A glycine sits partway along the main helix of this site on bacterial hypoxanthine phosphoribosyltransferase, leaving a low spot among larger side chains. The binder is a 63-residue miniprotein that lays two helices against this surface. All structures here are models, so read every effect on binding as a prediction, not a measurement.

Target sequence: MPILRSEPLITELEIKVRLGQMVLDLARDLRGKELTVVGILRGSFMFTADLVRQLYINDIHPLIDFIFVTSYDGTESTGEMRLLKDMSLDVRGRYVLIVDDILDTGRTLQFAKDYISQRGAAQINTCVLLDKPSRRIADVQADFVGFTIDDVFVVGYGLDFNGRYRDLPYLGVLKEE

Starting binder: MSSSGSLSSAERRRRRRIARMIVDLGEEIYNVVASKIENGEELSDADYRAVKTLADFVAQFLQ

Structure prediction before any mutation:
């Protein structure tokens, strides 16, 4: 049974401060755009919610939708990706910001970018809370990154292990016994 | 960072909201530090990172 490390990797306060700073940069690029935010469920739900609240503070008012991307074998590193649940909004001609919790192999983010592009988005930018470049397989980078982390197993703030820890207000590390 | 004219009403409201958020974040950091001083604890690396990120946020906001 993996054990949650007692010290947070990234605290709730650190996340709050970083999101405020990060959205100031985002606002510079997004001002005046017909913006739709598309979050990738399930892991990004907390990050997406807090991000759009920060956008509101910056007087940016997007349309908001979600997609649910999964792999056939239950892991993004070993399987083909597919869309389990589609968005309902039309993104044709819109500026789309794709929001995900973590960029590690890049398969999910690449799939989402390709999918949104095929739906006729005028412009696509990508925002991830966490970048774990040591795990990268696909040739993809995020335009906006909250934190770059080492190769550790992260839970919390939307990220889970077998459905657990998703509700932690901070980012923690699970380590093997 | 100065403009040749006055800021719009919308821009003034936006900047006030961001400034309020910066102050509130600074108060949260102060509360963490004050609590640790009261308890005889050292600041963690996370505390230092939060302070640094807030300083960078302030600098960016003032540009």
């Amino acid at each position: 049974m993996p054990i949650l490390r007692s010290e947070p990797l990234i605290t709730e306060l650190e996340i709050k401060v970083r999101l405020g700073q990060m959205v100031l940069d985002l606002a510079r690029d997004l001002r005046g755009k017909e913006l739709t935010v598309v979050g990738i469920l399930r892991g990004s739900f907390m990050f997406t919610a807090d991000l759009v609240r920060q956008l509101y503070i910056n007087d940016i008012h997007p349309l908001i939708d979600f997609i649910f991307v999964t792999s056939y074998d239950g892991t993004e590193s070993t399987g083909e990706m597919r869309l389990l649940k589609d968005m309902s909004l039309d993104v044709r001609g819109r500026y789309v910001l794709i929001v995900d919790d973590i960029l590690d192999t890049g398969r999910t983010l690449q799939f989402a970018k390709d999918y949104i592009s095929q739906r006729g988005a005028a412009q696509i930018n990508t925002c991830v809370l966490l970048d774990k470049p040591s795990r990268r397989i696909a040739d993809v980078q995020a335009d906006f990154v909250g934190f770059t982390i080492d190769d550790v197993f992260v839970v919390g703030y939307g990220l889970d292990f077998n459905g657990r820890y998703r509700d932690l207000p901070y980012l923690g590390v699970l380590k093997e016994e | 960072m100065s403009s040749s004219g006055s800021l719009s009403s919308a821009e003034r409201r936006r900047r006030r909201r961001i400034a309020r958020m910066i102050v509130d974040l600074g108060e949260e950091i102060y509360n963490v530090v004050a609590s640790k001083i009261e308890n005889g604890e050292e600041l963690s690396d996370a505390d230092y990172r939060a302070v640094k990120t807030l300083a960078d946020f302030v600098a960016q906001f003032l540009q």

That glycine is the target's G20, on a helix that also presents L13, E14, K16, V17, Q21 and L24. The target's L9 and T11 lie in the preceding loop, while Q54, I57, N58 and D59 form a neighbouring patch near R31. Every mutation is in the binder, and each mutant is compared with the current lead, initially the starting design.

The first mutant combines I18D and E28D in the binder's first helix with F57Y in its second, and comes out far behind in the prediction. Originally I18 rests against the target's N58, E28 touches L13 and pairs with K16, and F57 covers G20, Q21 and L24. The mutant cannot be placed reliably. All three positions become more polar, but their effects cannot be separated.

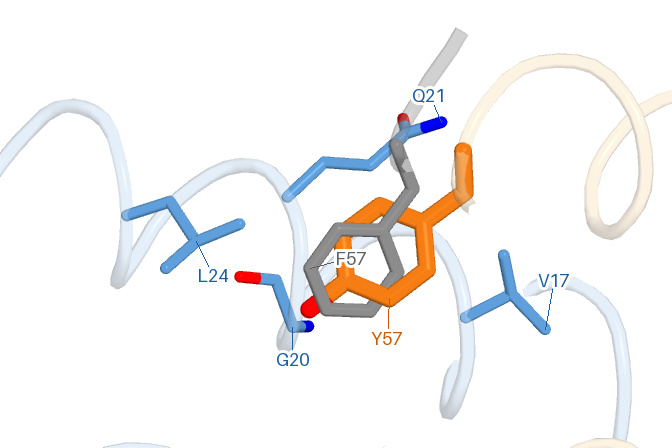
F57Y beside the target's V17, G20, Q21 and L24, with the old side chain gray, the new one orange and target residues blue. Throughout, dashed lines are the polar contacts of just the one model drawn; a bond that most other predictions lack is treated as absent in the text.

I18V alone leaves predicted binding about the same. Valine only grazes the target's L24, I57 and N58, where isoleucine sat firmly against N58. A slightly smaller hydrophobic group seems to suffice, but I18 stays.

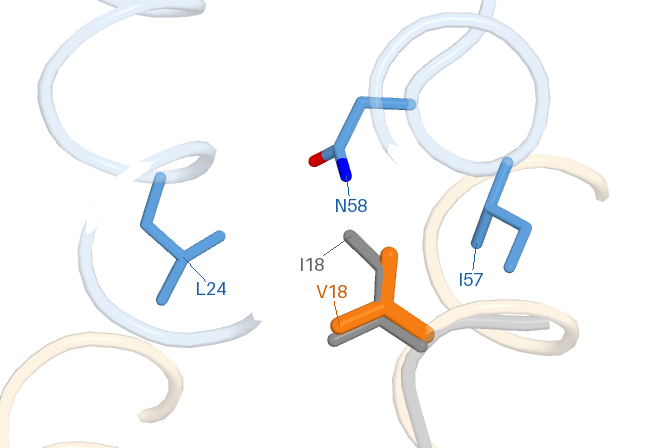
I18V with the target's L24, I57 and N58.

Together, A10N, I29K and Q60H are predicted to diminish binding sharply. In the first helix, A10 brushes the target's D59 and I29 contacts L13; in the second, Q60 lies against L24 and hydrogen-bonds to D25. No dependable pose emerges. Putting a charged lysine against a leucine is a plausible cost, though this mutant does not isolate it.

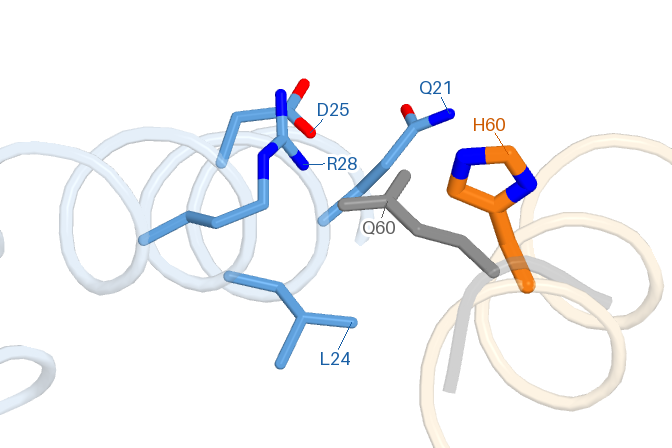
Q60H, overlaid on the earlier design's pose, near the target's Q21, L24, D25 and R28.

With I29S, the modelled interaction gets much weaker. Serine replaces the isoleucine that met the target's L13, and the binder's placement becomes uncertain. I infer that a small polar group cannot supply the hydrophobic cover this leucine needs.

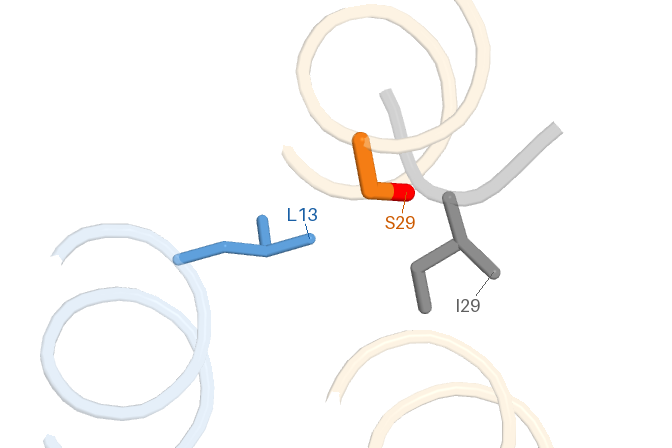
I29S next to the target's L13.

The combination of I18K, A46L and A50E falls far behind in the prediction. I18 had leaned on the target's N58, while the second-helix alanines made light contact, A46 with T11 and E14, and A50 with E14 and V17. There is no trustworthy pose to inspect. Glutamate near the target's E14 could be repelled, but the new lysine or the bulkier leucine could also be responsible.

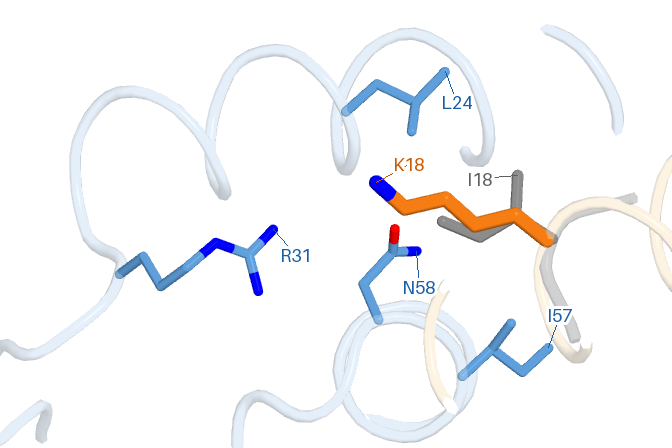
I18K among the target's L24, R31, I57 and N58.

A46S is predicted to boost binding greatly. Where alanine only skimmed the surface, serine settles against the target's T11 and hydrogen-bonds to its backbone, its side chain and E14. The binder's V32 also gains contact with L13, and A50 closes up on E14. A hydroxyl probably suits this spot because it reaches nearby polar partners while adding little bulk. This mutant becomes the current lead.

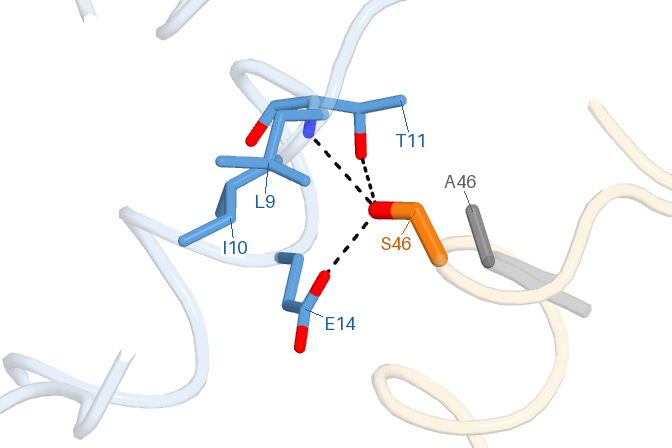
A46S with the target's L9, I10, T11 and E14.

When E28G, S46E and A50I are introduced, the modelled interaction weakens drastically. They remove the side chain that paired with the target's K16, replace the serine bonded to T11 and E14, and enlarge the alanine against E14. The resulting pose is unreliable. Lost bonds, acid repulsion, crowding and a glycine-loosened helix are all possible causes.

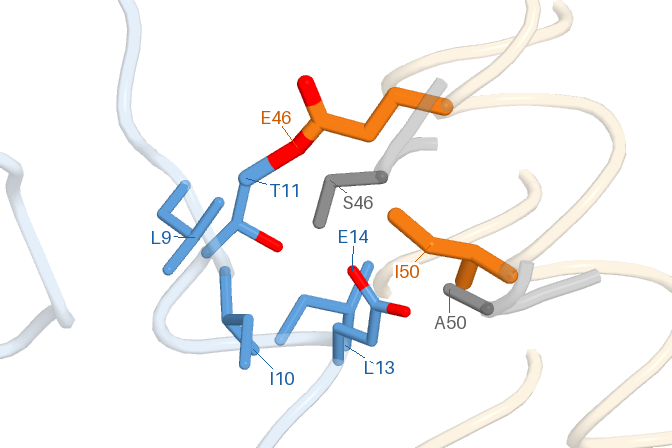
S46E and A50I beside the target's L9, I10, T11, L13 and E14.

D47F, in the second helix, comes out behind in the prediction. Aspartate hardly reached the target's T11, whereas phenylalanine lies against L13, as does the binder's A50. However, the binder's I29 and V32 both lose their hold on that leucine. The ring appears to displace existing packing that served better.

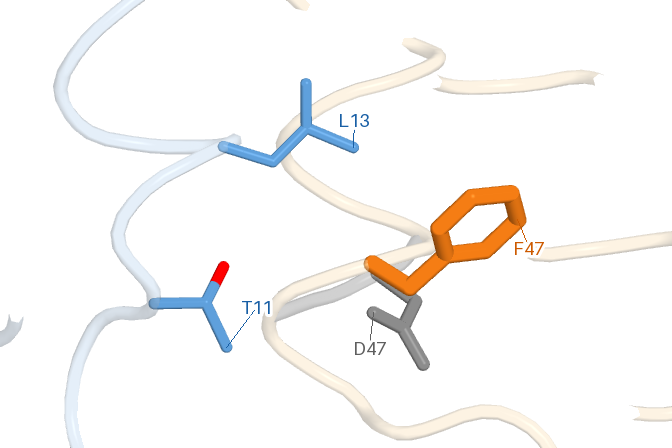
D47F near the target's T11 and L13.

Shortening a first-helix leucine with L25V makes the modelled interaction far weaker. Valine still touches the target's K16 and V17, although the binder's M21 loses contact with G20. That small change hardly explains so large a drop; leucine's longer reach and greater preference for helices may both matter.

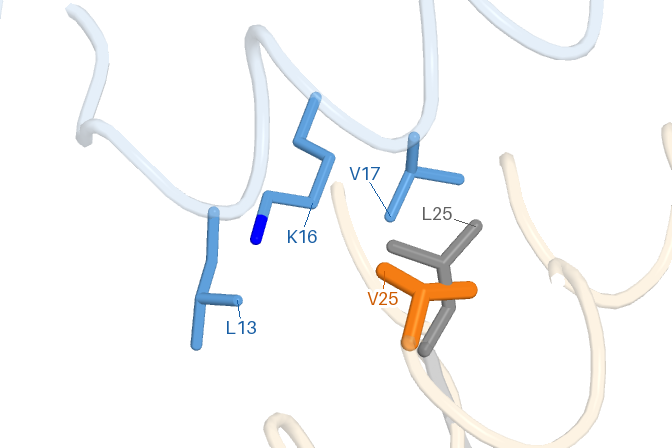
L25V against the target's L13, K16 and V17.

F57D is predicted to diminish binding severely. The phenylalanine that spanned the target's G20, Q21 and L24 gives way to a short acid, and no convincing pose remains. Glycine leaves room for a ring to lie close to the helix, and aspartate probably leaves that space unfilled while bringing charge to a largely nonpolar patch.

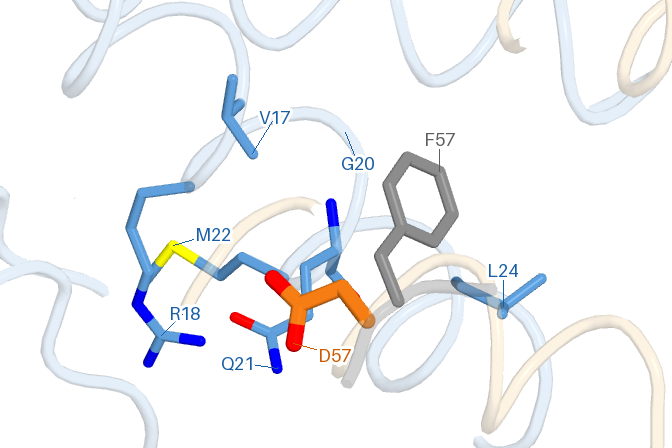
F57D, superimposed on the earlier design's pose, with the target's V17, R18, G20, Q21, M22 and L24.

I29Y ends up a long way behind in the prediction. The isoleucine's contact with the target's L13 gives way to an uncertain placement of the binder. Taken with the serine result, this suggests that position 29 needs a medium-sized aliphatic shape, which a large ring does not reproduce.

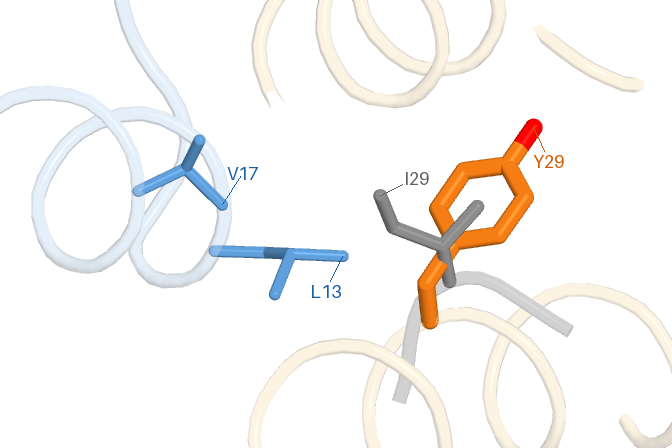
I29Y beside the target's L13 and V17.

For R14L, L25R and Q60Y together, the modelled interaction is much weaker. In the current lead, first-helix R14 lies along the target's R31, N58 and D59, L25 meets K16 and V17, and Q60 engages L24 and D25. The mutant has no settled pose. Arginine at 25 would bring positive charge close to K16, a reasonable but unproven suspect.

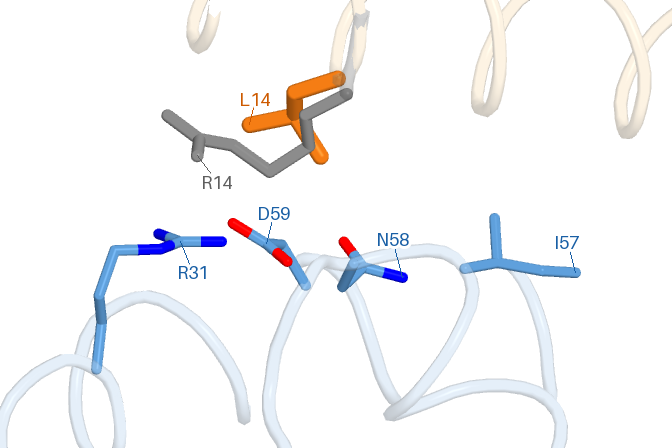
R14L, placed on the earlier design's pose, near the target's R31, I57, N58 and D59.

R13A, M21Q and A50V come out roughly level in the prediction. First-helix position 13 has no consistent target contact before or after. At 21, in the same helix, methionine's packing against the target's G20, Q54 and I57 is exchanged for a hydrogen bond to Q54. V50 adds L13 to its E14 contact, and the binder's E11 pairs with R31. Meanwhile, V32 leaves L13, and S46 loses its packing and backbone bond with T11. Gains and losses may cancel, and these mutations are not kept.

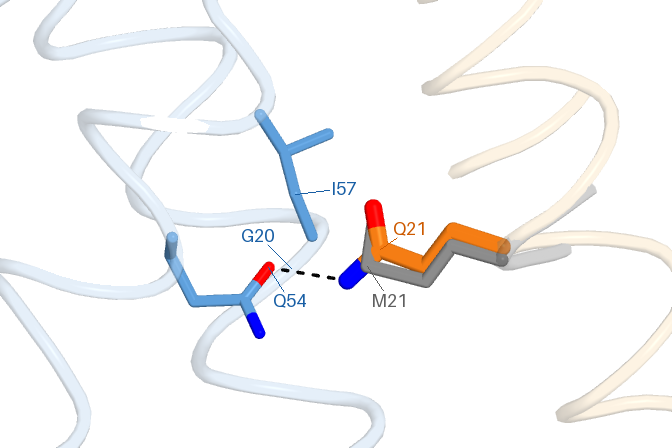
M21Q with the target's G20, Q54 and I57.

F61I, near the end of the second helix, is predicted to diminish binding substantially. Isoleucine actually makes firmer contact with the target's L24 than phenylalanine did, but the binder's I18 comes away from N58. The contacts offer little explanation for the size of the loss; perhaps the ring supports the binder's own fold.

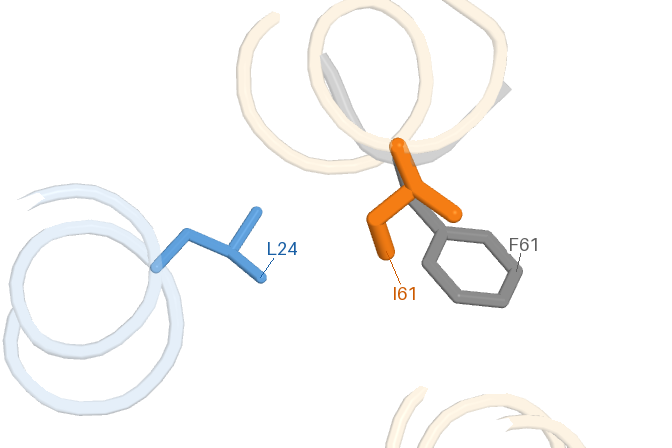
F61I next to the target's L24.

With Q60E, the modelled interaction is essentially unchanged. Glutamine's contacts with the target's L24 and D25 give way to packing and a hydrogen bond with Q21, plus a backbone hydrogen bond to R28. The new acid also sits near D25, which may offset those gains. The current lead stands.

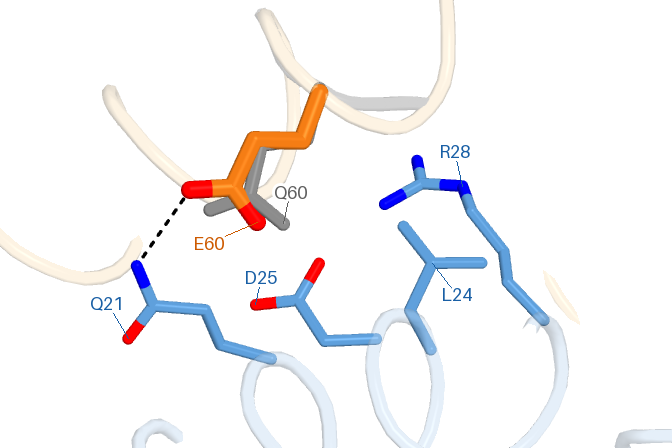
Q60E among the target's Q21, L24, D25 and R28.

The mutant carrying R14K, R17K and L54F trails in the prediction. K14 keeps the target's N58 and D59 but loses R31. First-helix R17 had packed against I57 and hydrogen-bonded to its backbone, whereas lysine only brushes it. In the second helix, F54 meets V17 more loosely than leucine did. The binder's M21 and L25 also lose G20 and K16, respectively. The fit seems to slacken broadly, with no single mutation clearly to blame.

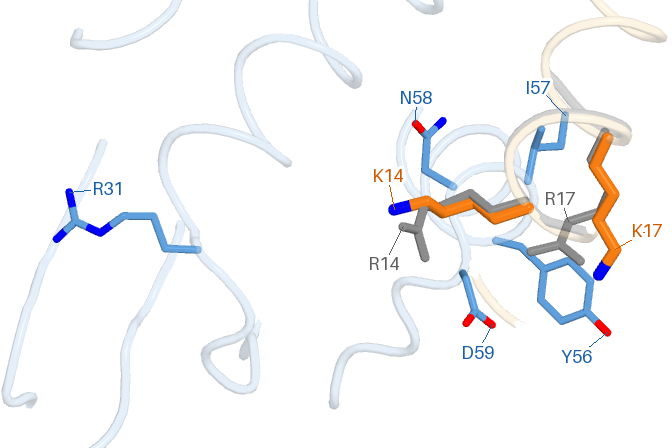
R14K and R17K near the target's R31, Y56, I57, N58 and D59.

R14Q by itself is predicted to diminish binding. Glutamine removes the like-charge encounter with the target's R31, keeps N58 and D59, and adds a hydrogen bond to the N58 backbone. Yet packing against R31 disappears, as does the contact between the binder's M21 and G20. Arginine's length and its charge near D59 may outweigh the apparent repulsion.

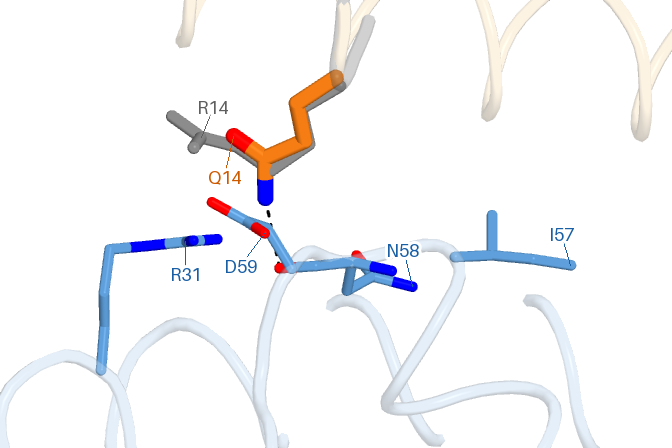
R14Q with the target's R31, I57, N58 and D59.

M21N, E28Q and Q60G together come out ahead in the prediction. N21 gives up the target's G20 but stays against I57 and hydrogen-bonds to Q54. Q28 retains L13 and trades the salt bridge with K16 for a hydrogen bond. G60 drops the L24 and D25 contacts and makes a backbone hydrogen bond to R28, while the binder's E11 forms a salt bridge with R31. Better polar matching may explain the gain, but credit belongs to the set, which is carried forward.

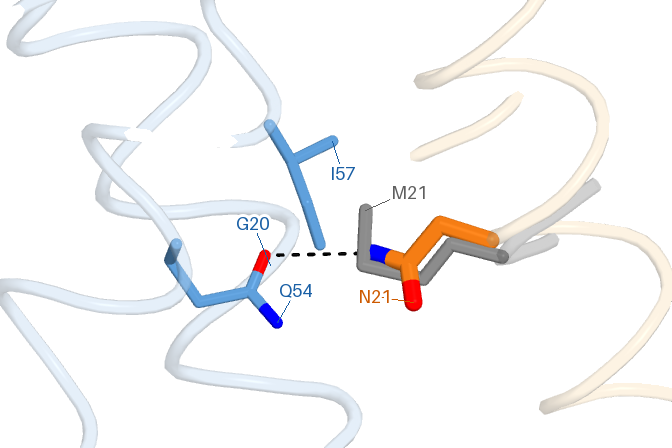
M21N beside the target's G20, Q54 and I57.

This last mutant is the best design of the run. It carries M21N, E28Q, A46S and Q60G, has a confidently modelled interface, and is far ahead of the start in predicted binding.

Final binder: MSSSGSLSSAERRRRRRIARNIVDLGEQIYNVVASKIENGEELSDSDYRAVKTLADFVAGFLQ

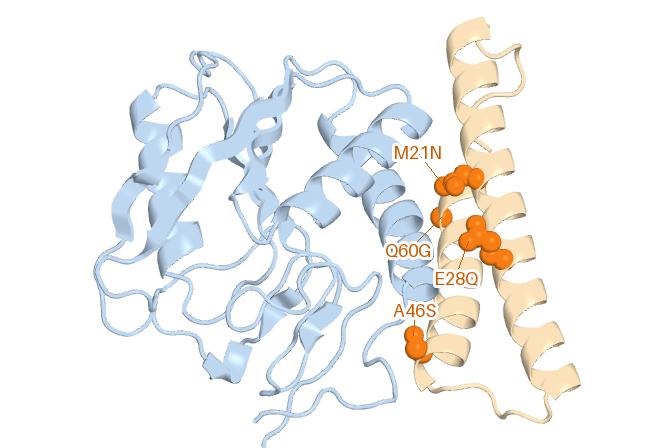
The final complex, with the target pale blue, the binder pale orange and side chains that differ from the start as orange spheres.

For this target, the predictions favor close hydrophobic packing along its helix: the binder's I29 against L13, L25 against K16 and V17, and F57 over G20, Q21 and L24. The clearest single gain comes from a small hydroxyl at binder position 46, bonded to the target's T11 and E14, beside the salt bridge from the binder's R49 to E14. Near the target's I57, N58 and D59, the models favor keeping the binder's arginines at 14 and 17, with isoleucine or valine at 18. Amides at 21 and 28 and glycine at 60 are favored as a group.

The predictions argue against shortening the binder's L25, making 29 small and polar or aromatic, putting an acid at 57, adding a ring at 47, or swapping F61 for isoleucine. A new contact also deserves caution when it costs packing elsewhere.